Reviewing a two-helix minibinder against a lysine-rich endonuclease surface

The site on this target poses a mixed chemical problem. A shallow run of leucine, alanine, glycine and tryptophan wants nonpolar cover, yet lysines and arginines surround it, and they want acids or hydrogen-bonding partners. A binder has to serve both demands with two helices and the loop between them. The target is a putative endonuclease from Pustulibacterium marinum, and the sequence shown may be only one of its domains. Every structure and every outcome below is computed, not measured, so whether any of these designs binds is unknown.

Target sequence: MCYVYIVSDDLRTKFLTGITDDCKALDLASKRKFKHLIYFETFRNLKHAMKREKELKRWKLGWKLALIKRMNPKLKSLL

Starting binder, 70 residues: MSKEEQIKILEALAEFANRKIDILIEELIKNPSKEPGGDKLSDKDKELLGYVEMLNIFEQMIEKLERELQ

Modelled complex:
């Protein structure tokens, strides 16, 4: 099971998109300022997850926030 | 002013900020594209992030007050 995720800082003004096959690995990407998981998608196939991560990294802020708010309207930490 | 009244005011402010966020997102989607350049943050993007920050500050203040009431 692979995950494409978006993590954010405390005030949700900065976003980092990543990929992992283990939820524990999220901690490495968020060590400094990115402590909050605010969005994720699950994949059976790593190749599909990698393609999705690349797509999301290129998305403009408005599209990214629209996507996040469909799952997480208040931008709350999911963990 | 009571903590309950403060919470109601903050909830209204958070809702206002969230409505502004939704409006700005809709505007950005209607003009989807091709914002010139490799810069990821236009002036509208910065305005959007301002309201996102406001929303999060208000929600944190609500959380703190709710913990104090419990």
């Amino acid at each position: 099971m692979c995950y494409v995720y978006i993590v954010s800082d405390d005030l949700r003004t900065k976003f980092l998109t990543g990929i992992t096959d283990d939820c524990k690995a999220l901690d490495l990407a968020s060590k400094r300022k990115f402590k909050h998981l605010i969005y994720f998608e699950t994949f059976r196939n790593l190749k599909h997850a990698m393609k999705r991560e690349k797509e999301l990294k290129r998305w403009k802020l408005g599209w990214k926030l629209a996507l996040i708010k469909r799952m997480n309207p208040k931008l709350k930490s999911l963990l | 002013m009571s903590k309950e009244e403060q919470i109601k005011i903050l909830e209204a402010l958070a809702e206002f900020a969230n409505r502004k966020i939704d409006i700005l997102i809709e505007e950005l989607i209607k003009n989807p594209s091709k914002e010139p350049g490799g810069d990821k943050l236009s002036d509208k993007d910065k305005e959007l992030l301002g309201y996102v920050e406001m929303l999060n500050i208000f929600e944190q203040m609500i959380e703190k007050l709710e913990r104090e009431l419990q």

In the starting model, the binder's helix 1 runs along the target's K69, L65, A66, G62 and W63, using N18, I21, D22, I25, L28 and I29. Its helix 2 covers L61 and L65 with D45, L48 and L49, then reaches the loop around D10, L11, R12 and T13 with V52, E53, N56 and Q60. Each variant below is compared with the template, meaning the best-ranked design up to that point.

1. Under I to Y at position 21, binding to the target is predicted to be far worse. I21 sits on helix 1 and packs against the target's K69 in the template. For Y21 the model gives no dependable placement, so its new contacts cannot be read. A plausible reason is size: tyrosine is bulkier than isoleucine and carries a polar hydroxyl into a spot that held a compact nonpolar side chain. The template stays as it is.

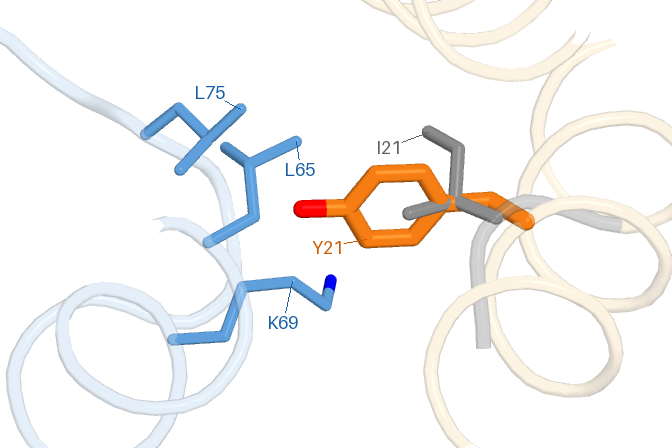
I to Y at position 21, laid onto the earlier design's pose, with the old side chain gray, the new one orange and target residues L65, K69 and L75 blue. Here and below, any dashes link polar atoms that lie close in one sampled model; the text follows the consensus of the predictions, so the two can differ.

2. Due to L to W at position 28, L to F at position 49 and L to Q at position 55, the interaction is, by prediction, severely undermined. In the template, L28 on helix 1 packs on the target's G62, L49 on helix 2 packs on T13 and L61, and L55, further along helix 2, only grazes K74. None of the three new side chains is placed reliably. Two of them are larger aromatics in packed positions, which may crowd the surface, but the three replacements cannot be separated. The template is kept.

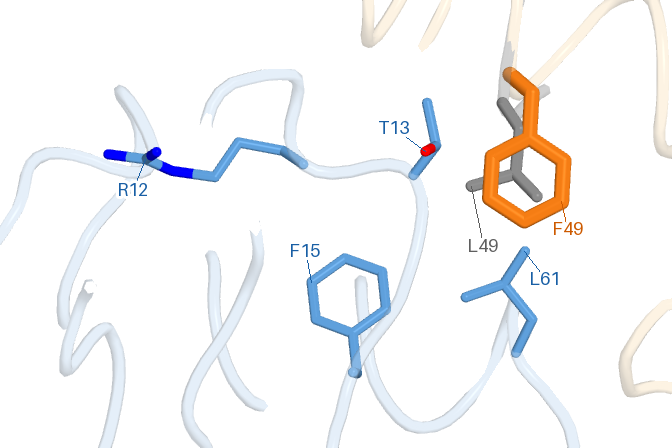
L to F at position 49, with target residues R12, T13, F15 and L61.

3. Should I to Q at position 25, L to M at position 28 and L to I at position 48 be made, recognition of the target is expected to deteriorate sharply. I25 lies on helix 1 against the target's L65, A66 and K69; L28 packs on G62; L48, on helix 2, packs on L61 and L65. The modelled pose is too uncertain to show what replaces these contacts. Glutamine's polar amide is probably a poor match for the leucine and alanine that I25 covers, though the other two replacements may contribute. The template does not change.

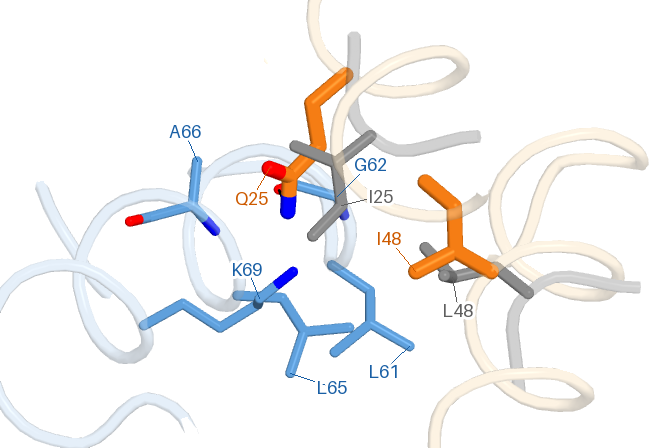
I to Q at position 25 and L to I at position 48, with target residues L61, G62, L65, A66 and K69.

4. Under I to V at position 29, P to D at position 32 and L to W at position 49, binding to the target is predicted to be far worse. I29, near the end of helix 1, packs on the target's W63. P32, in the loop, has no steady target contact, and L49 packs on T13 and L61. The model does not settle on positions for the new residues. Tryptophan may simply be too large for the place L49 fills, but the variant does not isolate it. The template carries on.

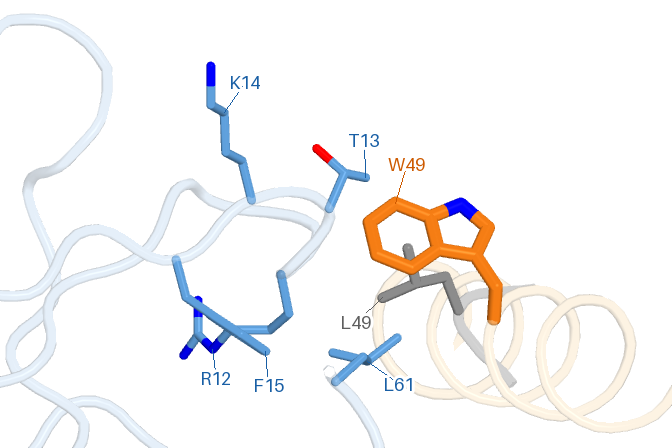
L to W at position 49, with target residues R12, T13, K14, F15 and L61.

5. Due to D to E at position 45, the interaction is predicted to be reinforced. This residue is on helix 2, and it packs on the target's L61 both before and after, so the listed contacts do not account for the gain. Glutamate keeps the negative charge and adds one carbon to the side chain, and that extra nonpolar length may suit a leucine neighbor. The replacement stands alone here, so the predicted improvement belongs to it. E45 enters the template.

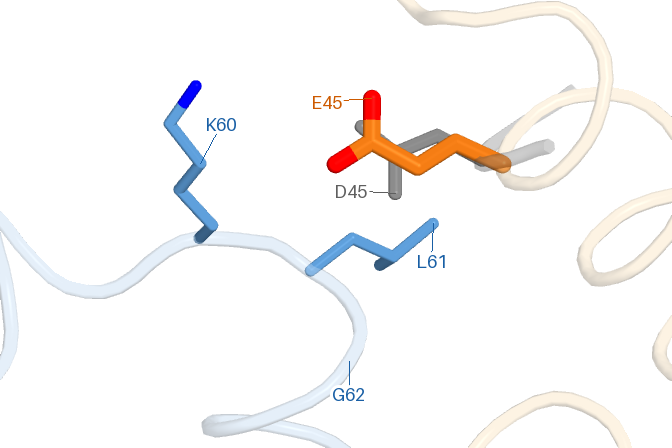
D to E at position 45, with target residues K60, L61 and G62.

6. Should N to Q at position 18, I to H at position 25 and E to Y at position 35 be made, recognition of the target is forecast to deteriorate greatly. N18, on helix 1, hydrogen-bonds to the target's K69; I25 packs on L65, A66 and K69; E35, in the loop, makes only slight contact with K60. The contacts of the new residues cannot be trusted. Histidine is more polar than isoleucine and so probably covers the nonpolar patch less well, but any of the three could be responsible. The template from variant 5 remains.

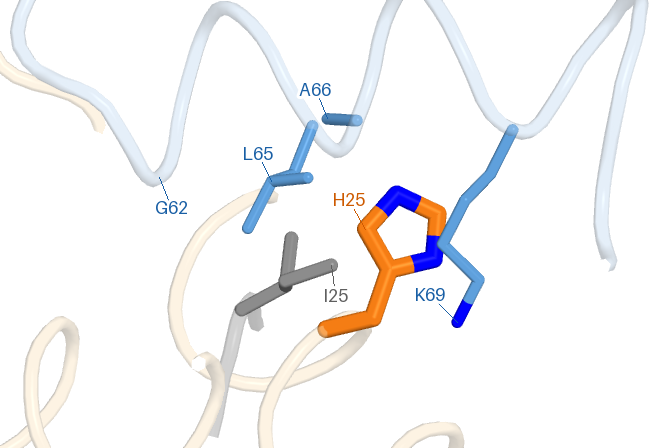
I to H at position 25, with target residues G62, L65, A66 and K69.

7. Under A to E at position 12, E to D at position 35 and E to D at position 45, binding to the target is predicted to be worse. Residue 12, on helix 1, has no steady target contact in either version. Residue 35 keeps its faint touch on the target's K60, and residue 45 still packs on L61. The contacts therefore leave the drop unexplained. The return to the shorter aspartate at 45 may matter, since it undoes the replacement in variant 5, but it is not tested alone here. The template is retained.

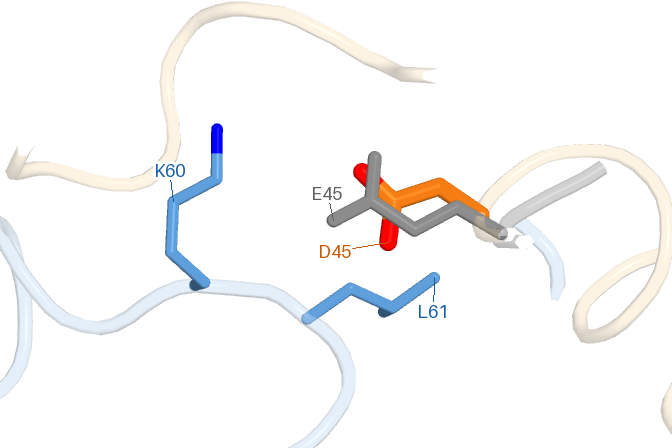
E to D at position 45, with target residues K60 and L61.

8. Due to G to E at position 38, the interaction is, as modelled, essentially undisturbed. G38 is a loop residue without a steady target contact, and E38 gains no more than a light touch on the target's K60. Opposite charges should favor that approach, but so slight a contact probably adds little. The variant offers no reason to replace the template, which keeps its glycine.

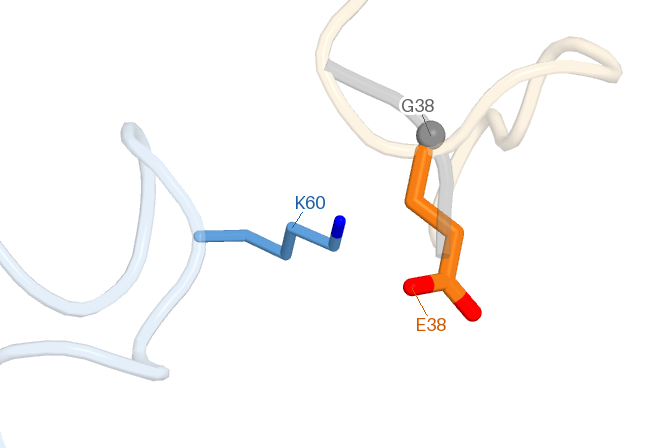
G to E at position 38, with target residue K60.

9. Should N to E at position 18, E to R at position 45 and E to F at position 59 be made, recognition of the target is predicted to deteriorate severely. In the template, N18 hydrogen-bonds to the target's K69, E45 packs on L61, and E59, on helix 2, forms salt bridges with K74 and K76. No trustworthy pose shows what the new residues do. Arginine at 45 reverses the charge there, which is likely unfavorable beside a lysine-rich surface, although the loss cannot be assigned to it alone. The template holds.

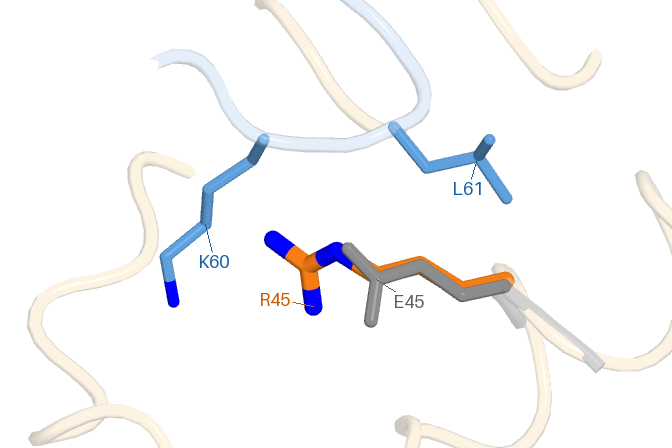
E to R at position 45, laid onto the earlier design's pose, with target residues K60 and L61.

10. Under S to E at position 33, L to R at position 55 and E to Q at position 59, binding to the target is predicted to be far worse. S33, in the loop, has no steady target contact; L55 brushes the target's K74; E59 pairs with K74 and K76. The new arrangement is not modelled reliably. R55 brings a positive charge to a region that already holds two target lysines, so repulsion is a reasonable suspicion, with the other two replacements still in play. The template is unchanged.

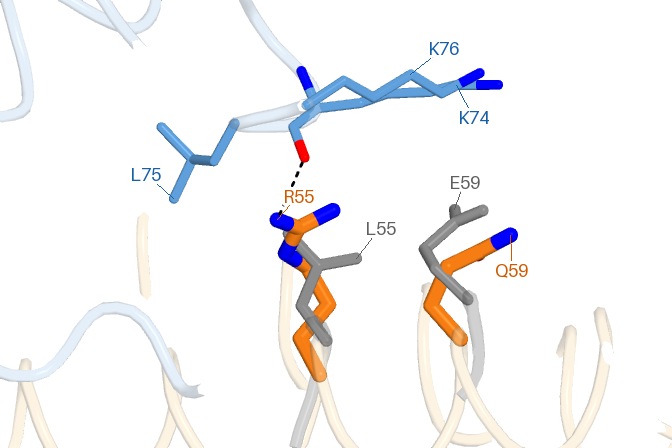
L to R at position 55 and E to Q at position 59, with target residues K74, L75 and K76.

11. Due to I to Y at position 25, S to W at position 33 and L to Y at position 48, the interaction is expected to be badly undermined. I25 and L48 approach the target from different helices but share L65; I25 also packs on A66 and K69, and L48 on L61. S33 has no steady target contact. The model cannot place the three aromatics with confidence. Two tyrosines probably bring too much bulk to this shared patch, though W33 may also play a part. The template continues.

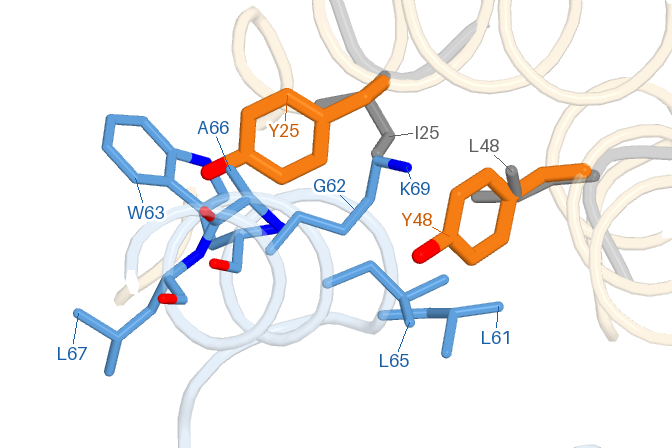
I to Y at position 25 and L to Y at position 48, laid onto the earlier design's pose, with target residues L61, G62, W63, L65, A66, L67 and K69.

12. Should N to F at position 18, E to Q at position 45 and N to Q at position 56 be made, recognition of the target is predicted to deteriorate markedly. N18 hydrogen-bonds to the target's K69, and E45 packs on L61. N56, on helix 2, hydrogen-bonds through its side chain to the backbone of D10 and packs on L11 and R12. The new contacts are not resolved. Phenylalanine cannot make the side-chain hydrogen bond that N18 makes, which is one likely cost among three untested separately. The template stands.

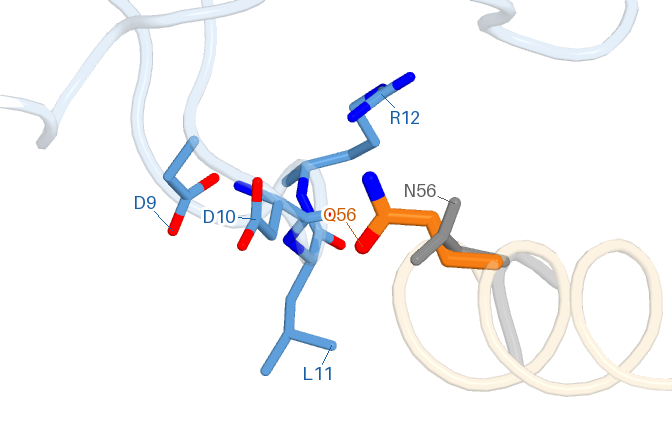
N to Q at position 56, laid onto the earlier design's pose, with target residues D9, D10, L11 and R12.

13. Under L to I at position 24, P to S at position 36 and G to S at position 37, binding to the target is predicted to be better. Residue 24 is on helix 1 and the other two are in the loop. None has a steady target contact in the template, and afterward only S36 comes near, lightly touching the target's K60. That is too little to explain the gain, and the variant does not show which replacement matters. All three join E45 in the new template.

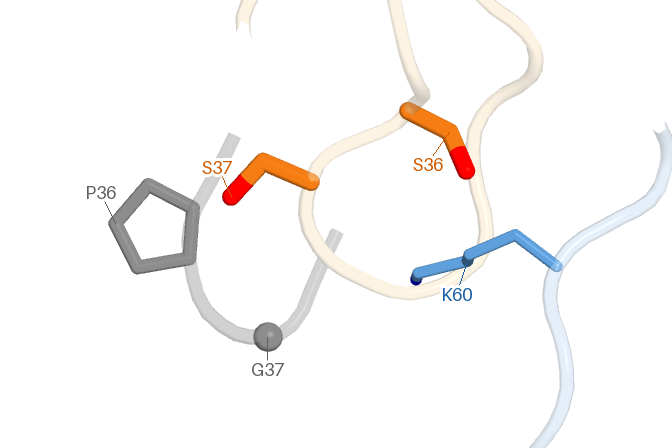
P to S at position 36 and G to S at position 37, with the old binder laid onto the new pose and target residue K60.

14. Due to Q to K at position 6, D to N at position 22 and E to P at position 35, the interaction is predicted to be heavily undermined. Residue 6 has no steady target contact in either version. D22, on helix 1, forms a salt bridge with the target's K69, while N22 only grazes that lysine. E35 packs on K60 and hydrogen-bonds to W63 in the template; P35 keeps just a trace of the K60 contact. N18's hydrogen bond to the backbone of P73 and L55's packing on K74 also disappear. Asparagine has no charge to pair with K69, a probable part of the loss. The template from variant 13 stays.

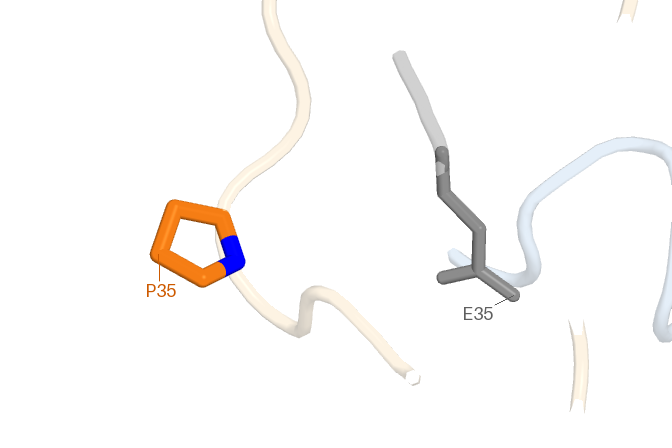
E to P at position 35, with the old binder laid onto the new pose and no target residue close enough to be drawn.

15. Should N to R at position 18, L to N at position 49 and E to G at position 63 be made, recognition of the target is expected to deteriorate strongly. N18 hydrogen-bonds to the target's K69 and to the backbone of P73; L49 packs on T13 and L61; E63, late in helix 2, forms a salt bridge with K76. The replacements have no reliable modelled contacts. Asparagine is smaller and more polar than leucine, so it likely covers L61 poorly, but the three effects are not separated. The template is not altered.

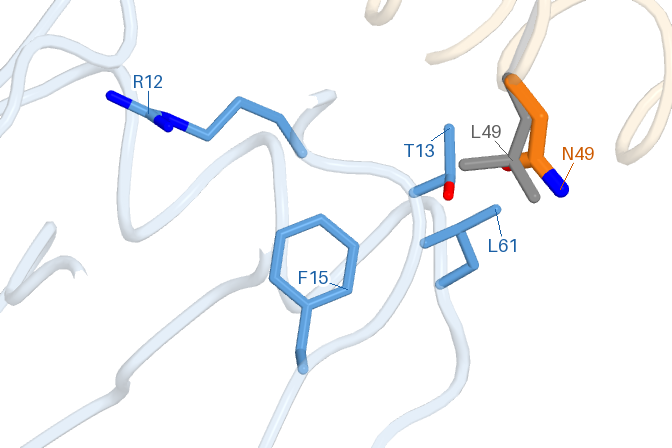
L to N at position 49, laid onto the earlier design's pose, with target residues R12, T13, F15 and L61.

16. Under E to M at position 59, binding to the target is predicted to be largely unaffected. E59 packs on the target's K74 and forms salt bridges with K74 and K76. M59 keeps the packing and gives up both charge pairs, and E63's salt bridge with K76 goes too. Methionine's long nonpolar side chain may compensate by lying well against the hydrocarbon part of K74. The template keeps E59.

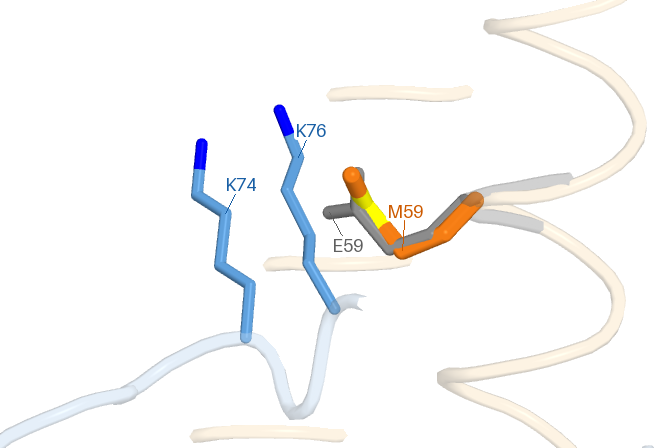
E to M at position 59, with target residues K74 and K76.

17. Due to L to T at position 48, the interaction is, by prediction, severely undermined. L48 packs on the target's L61 and L65; T48 still reaches L61 but no longer L65. L28 gains packing on G62, which does not rescue the variant. Threonine is shorter and more polar, so it probably leaves the leucine patch partly uncovered. As the only replacement made, it carries the predicted loss by itself. The template is kept.

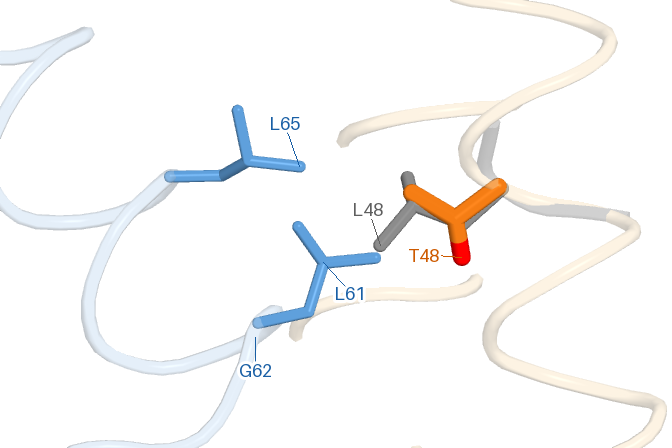
L to T at position 48, with target residues L61, G62 and L65.

18. Should N to A at position 31, P to G at position 32 and E to M at position 59 be made, recognition of the target is predicted to improve. Residue 31 ends helix 1 and has no steady target contact in either version; G32, in the loop, comes to touch the target's W63 lightly. The larger change is at K34, which now packs on W59 and W63 and forms a backbone-to-backbone hydrogen bond with K60. E35's packing on K60 and E63's salt bridge with K76 are lost, while M59 still packs on K74. Glycine's flexibility may help the loop settle this way. M59 alone makes little difference in variant 16, so the gain seems to need A31, G32 or both. All three replacements enter the template.

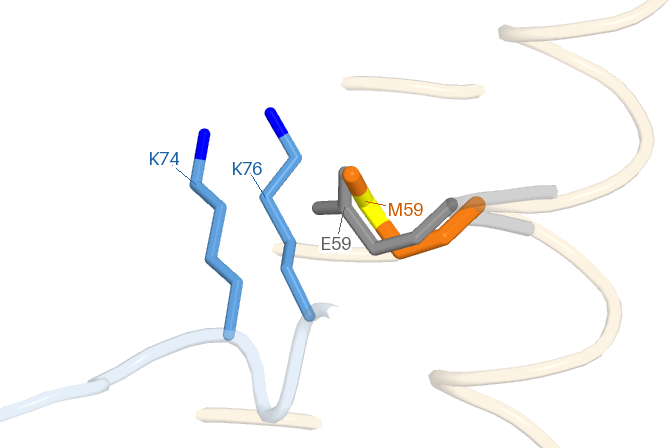
E to M at position 59, with target residues K74 and K76.

19. Under E to A at position 53, binding to the target is predicted to be about the same. E53, on helix 2, packs on the target's L11, and A53 barely reaches it. L49 loses its packing on T13 and N56 its packing on L11, while V52 gains packing on L75. E53 has no charged partner among its listed contacts, which may be why losing its acid costs little. The template retains E53.

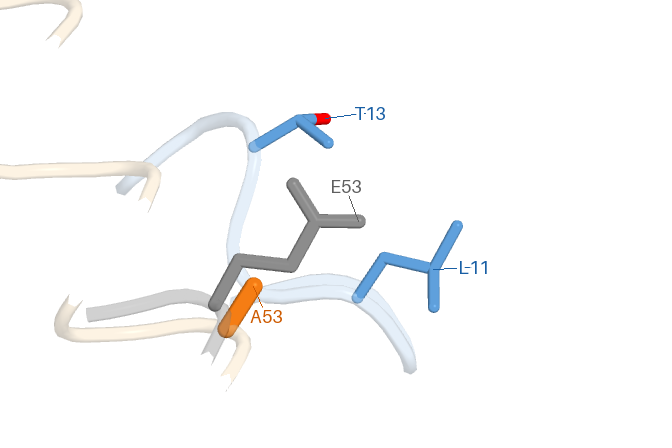
E to A at position 53, with target residues L11 and T13.

The best-ranked design is therefore the template set by variant 18. It differs from the start by L24I, N31A, P32G, P36S, G37S, D45E and E59M, and is predicted to bind far better than the starting design.

Final binder: MSKEEQIKILEALAEFANRKIDIIIEELIKAGSKESSGDKLSDKEKELLGYVEMLNIFMQMIEKLERELQ

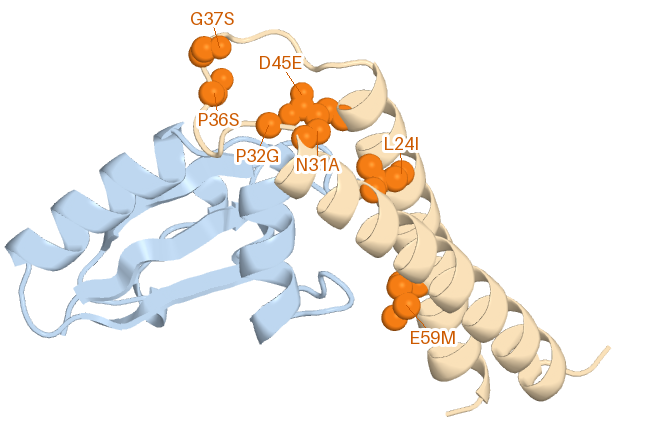
The whole final complex, with the target pale blue, the binder pale orange and the side chains that differ from the start shown as orange spheres.

What this target wants, as far as the predictions go, is a compact nonpolar core with acids and hydrogen-bonding groups at its edges. The core rests on I21, I25 and I29 of helix 1 and L48 and L49 of helix 2, set against the target's L61, W63, L65, A66 and K69. The predictions favor keeping these aliphatic. The evidence is firmest at 21, where tyrosine alone is costly, and at 48, where threonine alone is. At 25, 29 and 49, every replacement tried falls in a losing group, so caution is warranted but blame is not settled.

Around K69, the predictions favor an acid at 22 and asparagine at 18, whose side chain also reaches the backbone of P73. Asparagine at 56 does similar work at the backbone of D10. Changes at all three appear only in losing combinations. At 45, glutamate is favored over aspartate by a direct comparison, although its contact with L61 is not among those listed for the final design, so the reason remains open.

The loop deserves as much attention as the helices. In the final model, K34 packs on W59 and W63, E35 forms a salt bridge with R58, and the backbones of K34 and S36 hydrogen-bond to those of K60 and R58. Small residues at 31 and 32 accompany this arrangement. Near K74, a nonpolar side chain serves well: L55 and M59 both pack there, and methionine at 59 costs little on its own. Positions 38 and 53 look tolerant of the single replacements tried.

The predictions advise against polar or bulky aromatic side chains in the core, and against added positive charge facing the lysines, though the charge warning rests on grouped replacements alone.